Design review of a minibinder against phosphocarrier protein HPr

The target is HPr from Gemmataceae: MNTGTPHEPYRRAAIIINPNGLHMRPATTFAQLAAGVASDIIVWHGEKRANGKSLWDLIGLCALRGTELIVEADGPDAEVVVGQLVAILASPGDPD

The starting binder has 88 residues: SIEILKAFRELVKSAYGQDPEESRIIIKSMMDFIEKNRSNLSDEELLRKLIYKFVSYDMKYEDPDEEEIEEIVDILMREYEERVKKNQ

This is the structural model for those sequences.
């Protein structure tokens, strides 16, 4: 019986708005933020699964503008972390 | 080595696979670079230069400075080295 597990998996959807999709710059920002947290971070593009702490995995999702991704975190600060990560994915990039 | 080239080709296909003509052009340019330089560079030096070219191309419209590109290249090199150790 596990009575000391206060956290639960948390997940949110994000729609890629950046015209260039999840390319090197936003993917690096995402991976670096994810690498700084203890939670496991998983990113889904449909059935494709990516380790959210891996730049290679993230680029491999091939997520273009308009793609829906699911960000999933399991850890004590999962809701805050997922919110920050979703904000990276949903950023419009260069507003020019 | 064949492992390095295979991993890099998969990275390019993953990033540009939605545009097969662009993917083909990038891969051909990289293979030409490899042919010209394989006898003069170690595998690690060759891979790093290929990754640098790829990252620079990916970010060409975003005005990255060299420090930003180098940081991304370092991340990708580190991840590749970890994958090679795993696959030995």
């Amino acid at each position: 019986m596990n009575t000391g597990t206060p956290h639960e998996p948390y997940r949110r959807a994000a729609i890629i708005i950046n015209p260039n999709g999840l390319h090197m710059r936003p993917a690096t920002t995402f991976a670096q933020l994810a690498a700084g947290v203890a939670s496991d971070i998983i990113v889904w593009h449909g059935e494709k699964r990516a380790n959210g702490k891996s730049l290679w995995d993230l680029i491999g999702l091939c997520a273009l503008r308009g793609t829906e991704l699911i960000v999933e975190a399991d850890g004590p600060d999962a809701e805050v972390v997922v919110g920050q990560l979703v904000a990276i994915l949903a950023s419009p990039g260069d507003p020019d | 080595s064949i492992e390095i080239l295979k991993a890099f080709r998969e990275l390019v296909k993953s990033a540009y696979g939605q545009d097969p003509e662009e993917s083909r052009i990038i891969i051909k340019s990289m293979m030409d670079f490899i042919e010209k330089n394989r006898s003069n560079l170690s595998d690690e030096e060759l891979l790093r230069k290929l990754i640098y070219k790829f990252v620079s191309y990916d970010m060409k419209y975003e005005d990255p400075d060299e420090e930003e590109i180098e940081e991304i290249v370092d991340i990708l090199m580190r991840e590749y080295e970890e994958r090679v150790k795993k696959n030995q």

The site centers on the target's helical residues Met24, Arg25, Leu55, Trp56 and Ile59, with loop residues His23 and Ser54 alongside. The binder meets it with helices 1, 3 and 4 and adjoining loops. All structures and binding effects here are computed, and confirming them would take experiments. Each trial changes the binder and is compared with the incumbent, the best design so far.

Trial 1 makes A7E/D58N/E79N, and predicted affinity rises. In helix 4, Asn79 gives up glutamate's hydrogen bond to target Ser54 but keeps those to the Leu55 and Trp56 backbone, a job a neutral amide suits. Asn58 loses aspartate's bond to the target Met24 backbone, and Glu7 only grazes Trp56, which alanine lay against. No single change can be credited, and all three carry forward.

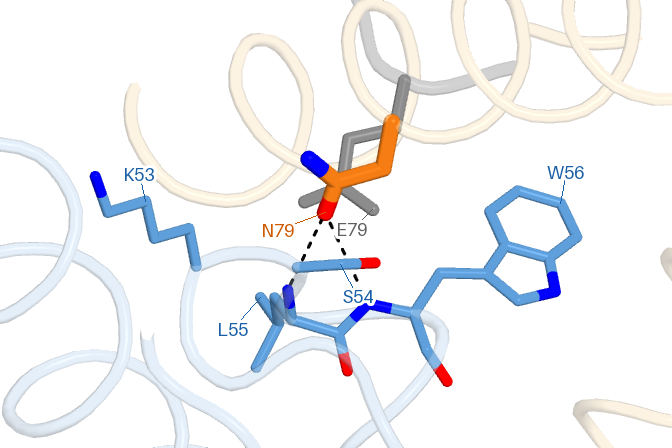
E79N near target Ser54, Leu55 and Trp56, with the old side chain gray, the new one orange and target residues blue. Only one of the repeated predictions is pictured each time, with dashes for its possible hydrogen bonds; the discussion ignores those that don't recur across predictions.

With L11M/S14E/E62Y in trial 2, predicted binding is greatly reduced. In helix 1, Met11 loses target Ile59, and Glu14 trades Gly60 for Cys62 and a salt bridge to Lys48. In the loop after helix 3, Tyr62 hydrogen-bonds to target Asn20 and His23 but forfeits glutamate's salt bridge and backbone bond to Arg25. The new polar contacts apparently fail to repay the losses.

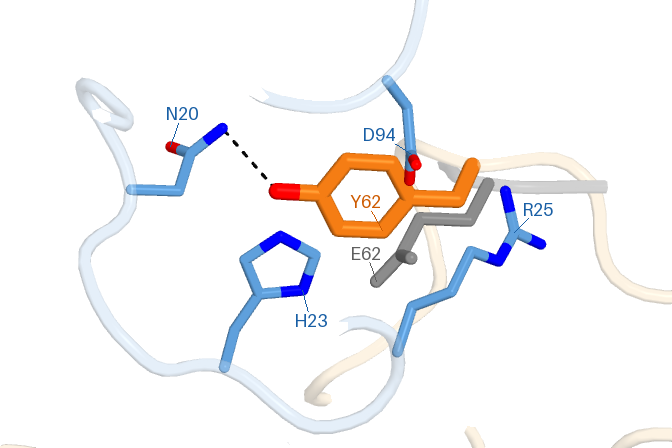
E62Y with target Asn20, His23, Arg25 and Asp94.

Trial 3, M31L/D63P, scores about level with the incumbent. Binder position 31, in helix 2, is off the interface, and loop position 63 only brushes target Arg25 with either residue. Binder Glu62 loses its hydrogen bond to His23 at no evident cost.

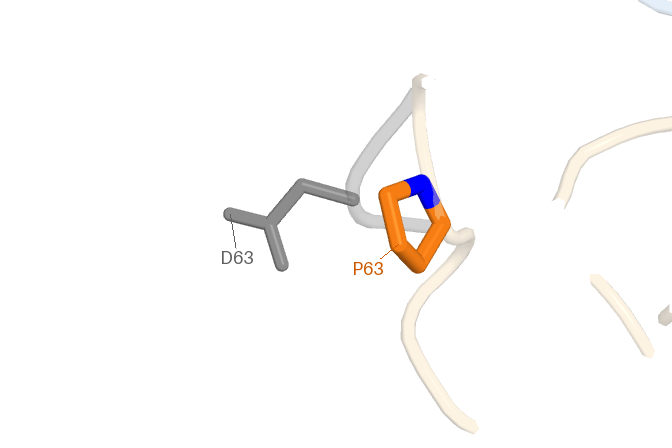
D63P, with no target residue close enough to draw.

Trial 4 tries N58D/I75L/L76I and is expected to be a much weaker binder. Asp58 regains the bond to the target Met24 backbone. In helix 4, Leu75 loses Gln32 while Ile76 keeps Leu55 and Trp56, and binder Asn79 no longer lies against Trp56. Swapping these isomers preserves hydrophobicity but moves the branch points, which may spoil the fit around Leu55.

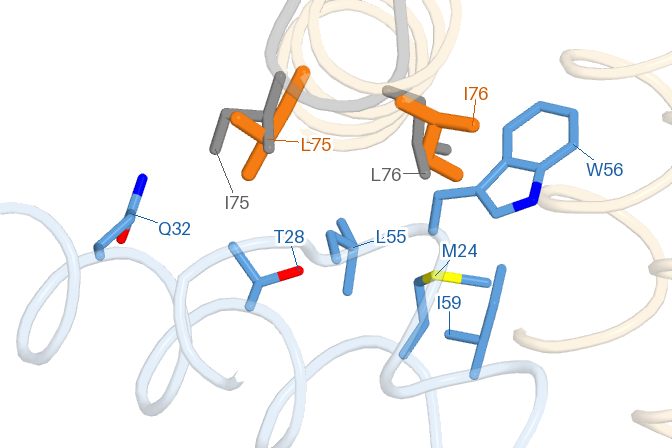
I75L/L76I with target Thr28, Gln32, Leu55 and Trp56.

Predicted affinity falls sharply with E7L/E62K in trial 5. Leu7 gets no better hold on target Trp56 than glutamate had. Lys62 reaches target Asp96 and keeps the backbone bond to Arg25, but loses the Arg25 salt bridge and the His23 hydrogen bond. A positive charge beside that arginine is a plausible liability.

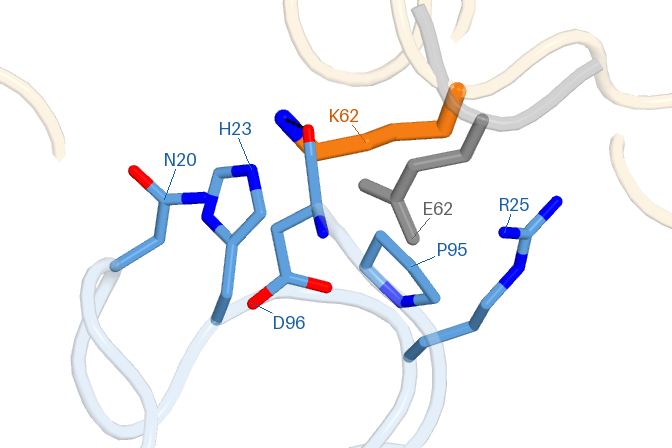
E62K with target His23, Arg25 and Asp96.

In trial 6, I25R/E62V improves predicted binding. The binder's new Arg25, in helix 2, does not engage the target. Val62 replaces glutamate's side-chain bonds with close contact against target His23, Arg25 and Asp94, keeping the backbone bond to Arg25. Binder Ala15 and Phe54 also pick up Ile59, and Gln18 picks up Cys62. A compact side chain may let the binder settle better, though the changes are not separated. Both carry forward.

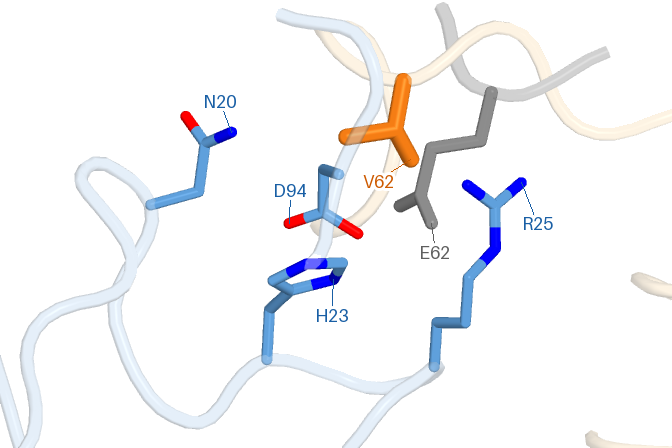
E62V with target His23, Arg25 and Asp94.

E21D/R24M, trial 7, leaves predicted binding essentially unchanged. Both positions are in the binder's helix 2 and make no lasting contact with the target before or after.

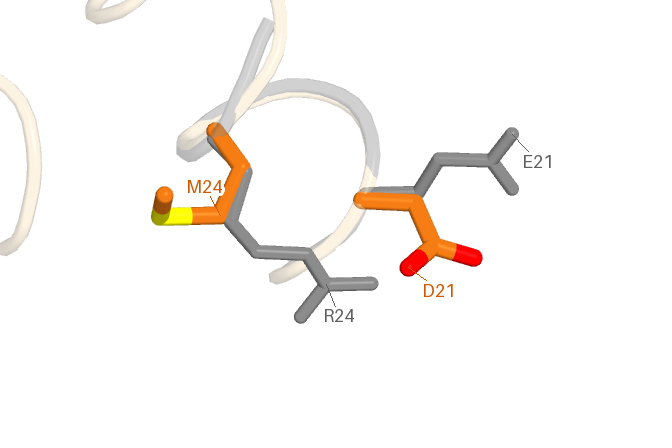
E21D/R24M, with no target residue within drawing range.

Trial 8, L11I/S14F, scores far below the incumbent. Ile11 keeps target Trp56 but loses Ile59. Phe14 meets Lys48, Leu61 and Cys62, at the expense of serine's hydrogen bond to Lys48 and contact with Gly60. Binder Ala15 and Gln18 lose contacts too, suggesting that the bulky ring props helix 1 away from the surface.

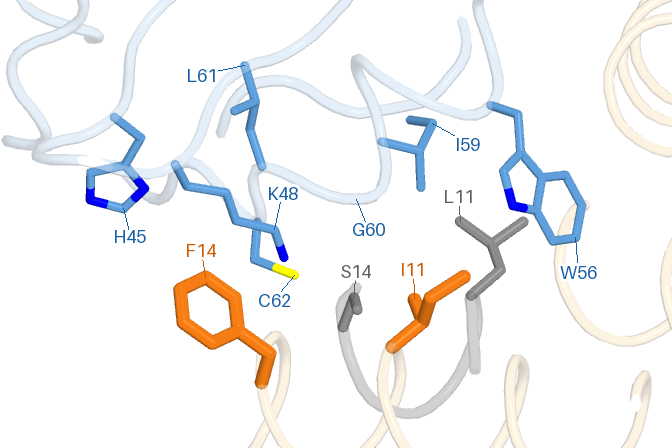
L11I/S14F with target Lys48, Trp56, Ile59, Gly60 and Cys62.

For I26A/K28A/D63P in trial 9, predicted affinity falls. Neither helix 2 position contacts the target, yet the binder loses contacts with target Met24, Ile59 and Cys62. Since D63P was tolerated in trial 3, the alanines may be weakening the binder's own structure.

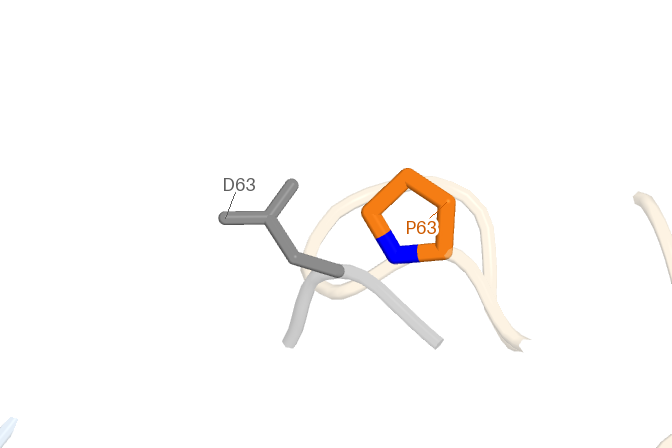
D63P, shown with no target residue near enough to include.

Trial 10 introduces I34L/M59L, giving a design expected to bind more weakly. Position 34 is off the interface. In helix 3, Leu59 keeps target Met24 but loses Arg25, perhaps lacking methionine's reach. Binder Ser14 gains target Ile59, while Ala15 and Phe54 lose it.

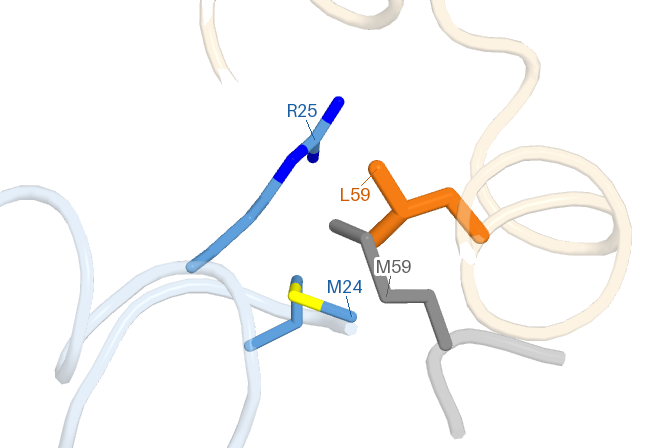
M59L with target Met24 and Arg25.

With R24M/Y61N, trial 11 scores about the same as the incumbent. Binder position 24 stays clear of the target, and loop residue 61 only skims target Asn20 as tyrosine or asparagine, so the ring seems dispensable.

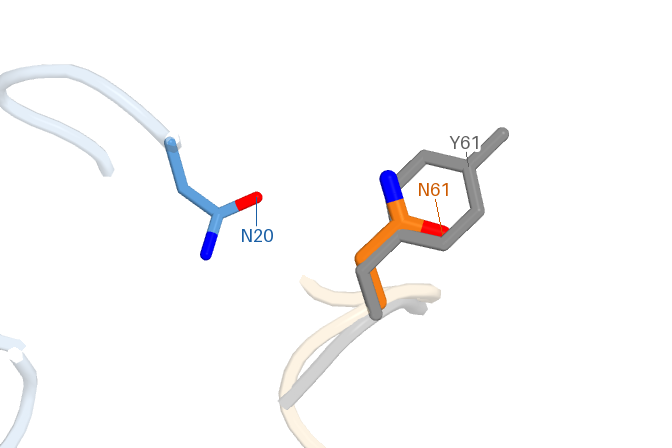
Y61N with target Asn20.

Trial 12 combines R24M/M59L/R83K, and predicted binding is much reduced. Leu59 contacts both target Met24 and Arg25 here, and Lys83 in helix 4 retains arginine's contact with Trp56 and salt bridge to Asp57. The contacts do not explain the drop. R24M has been tolerated twice, which directs suspicion to the other changes.

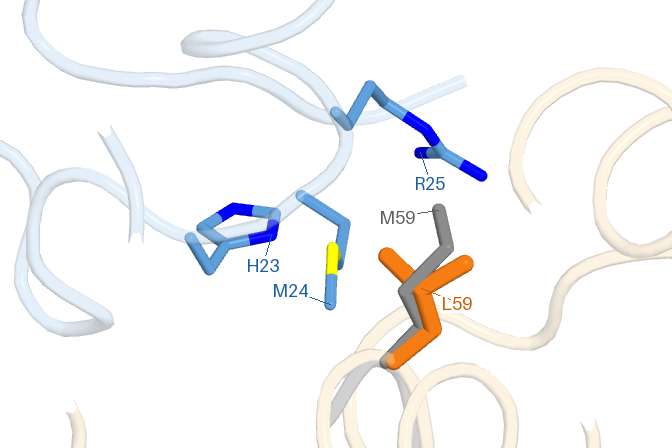
M59L with target His23, Met24 and Arg25.

S14E/K60A in trial 13 scores below the incumbent. Glu14 turns serine's hydrogen bond with target Lys48 into a salt bridge and stays against Gly60. Loop position 60 of the binder makes no contact, but nearby Val62 loses its backbone bond to target Arg25. Again, a salt bridge to Lys48 brings no net predicted gain.

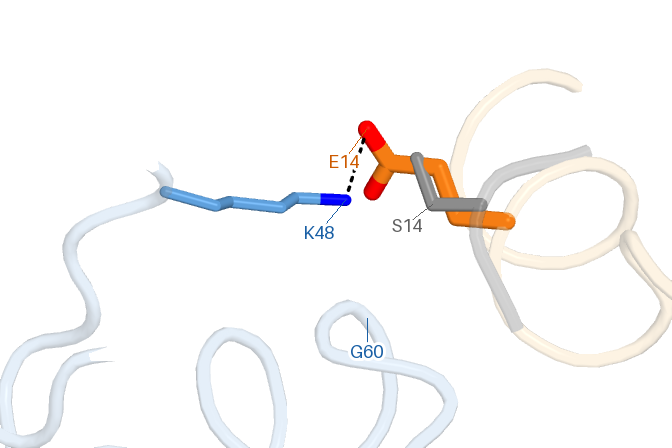
S14E with target Lys48 and Gly60.

Predicted affinity falls in trial 14, with I27T/M59L/Y61N. Thr27 is off the interface, Asn61 grazes target Asp96 instead of Asn20, and Leu59 keeps methionine's partners. As in trial 10, binder Ala15 and Phe54 lose target Ile59 and Gln18 loses Cys62, hinting that leucine at 59 alters how the binder sits.

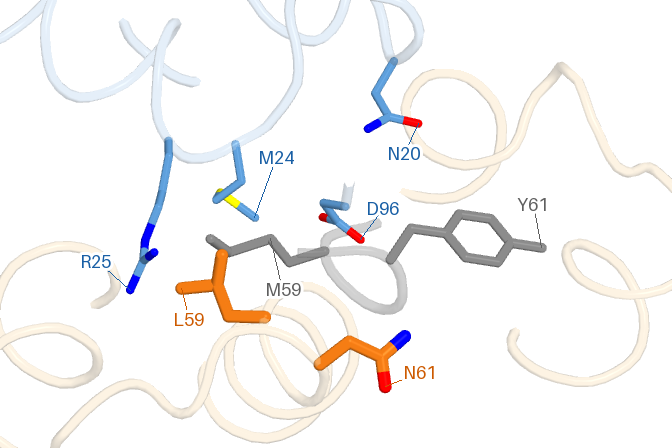
M59L/Y61N with target Asn20, Met24, Arg25 and Asp96.

Trial 15, E7I/M59L, is expected to be a far weaker binder. Ile7 rests against target Trp56, which glutamate hardly reached, and Leu59 still meets Met24 and Arg25. However, the same contacts with target Ile59 and Cys62 disappear. Every design carrying M59L has scored lower, though always alongside other changes.

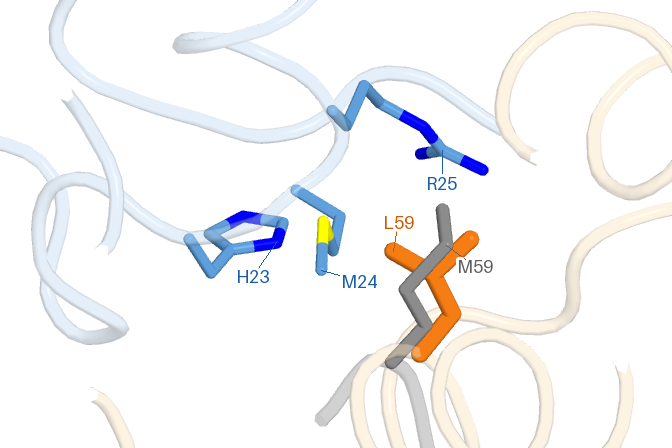
M59L beside target His23, Met24 and Arg25.

In trial 16, G17A/E68R greatly reduces predicted binding. Ala17 loses glycine's faint loop contact with target Cys62. Arg68 in helix 4 loses glutamate's salt bridge to target Arg25 and finds no new partner. The binder shifts, giving up contacts with Ile59, Gly60 and Cys62. Charge repulsion is a likely cause, though the loop may also need glycine's flexibility.

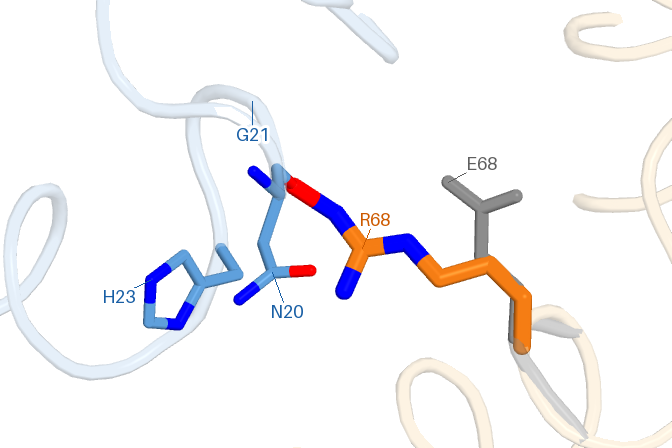
E68R, with the old binder laid onto the new pose, near target Asn20, Gly21 and His23.

Trial 17 makes E7M/A15V/R83T, and predicted affinity falls steeply. Met7 does not engage the target. Val15 keeps target Ile59, but binder Gln18 loses Cys62 and Leu64, possibly through crowding. Thr83, short and uncharged, loses both Trp56 and the Asp57 salt bridge, and binder Asn79 loses its bond to the Trp56 backbone.

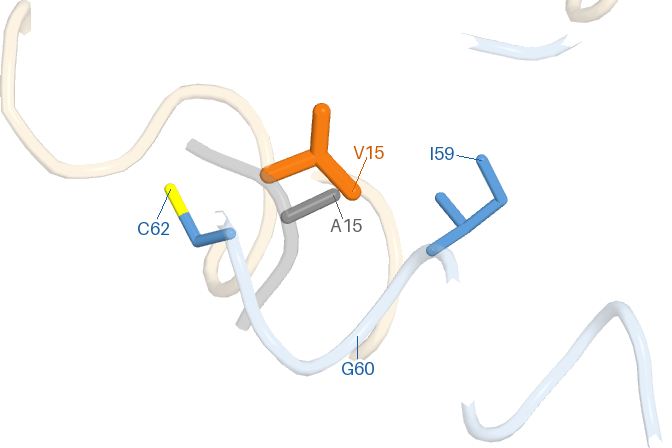
A15V with target Ile59, Gly60 and Cys62.

The best design overall comes from trial 6 and carries A7E/I25R/D58N/E62V/E79N. It scores far above the start, with a confidently predicted interface: SIEILKEFRELVKSAYGQDPEESRRIIKSMMDFIEKNRSNLSDEELLRKLIYKFVSYNMKYVDPDEEEIEEIVDILMRNYEERVKKNQ

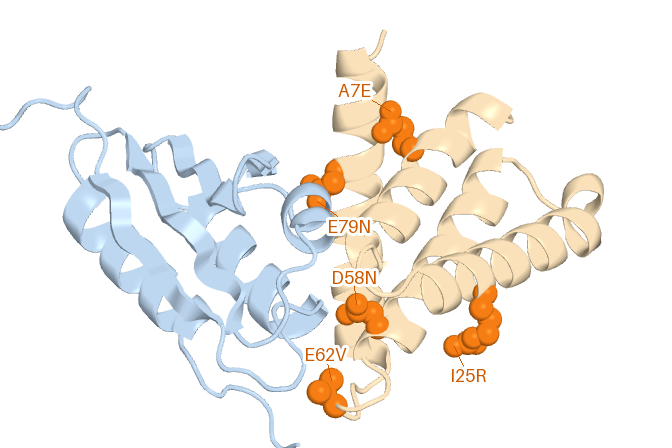
The final complex, with the target pale blue, the binder pale orange and side chains that differ from the start as orange spheres.

The predictions favor hydrophobic cover for the target's exposed nonpolar residues. Binder Phe54, Val55, Met59, Ile72 and Leu76 surround Met24, while Leu11, Ile75, Leu76 and Tyr80 cover Leu55, Trp56 and Ile59. Shape appears to matter, since designs with conservative swaps at 11, 59, or 75 and 76 all score lower.

Around that core, the predictions favor Glu68 opposite target Arg25, Arg83 against Trp56 and Asp57, and Asn79 bonding to the Leu55 and Trp56 backbone. Asn58 also bonds to the target Met24 backbone in the final model. Small residues at binder positions 14 and 15 suit the surface around Ile59 and Gly60, and compact valine suits position 62.

Most changes came in groups, so the cautions are inferences. The predictions argue against positive charge at 62 or 68, larger residues at 14, large hydrophobic residues at 7, and replacing Arg83. Binder positions 21, 24, 31, 61 and 63 tolerate the changes tried, but trimming Ile26 and Lys28 may carry a cost even away from the interface.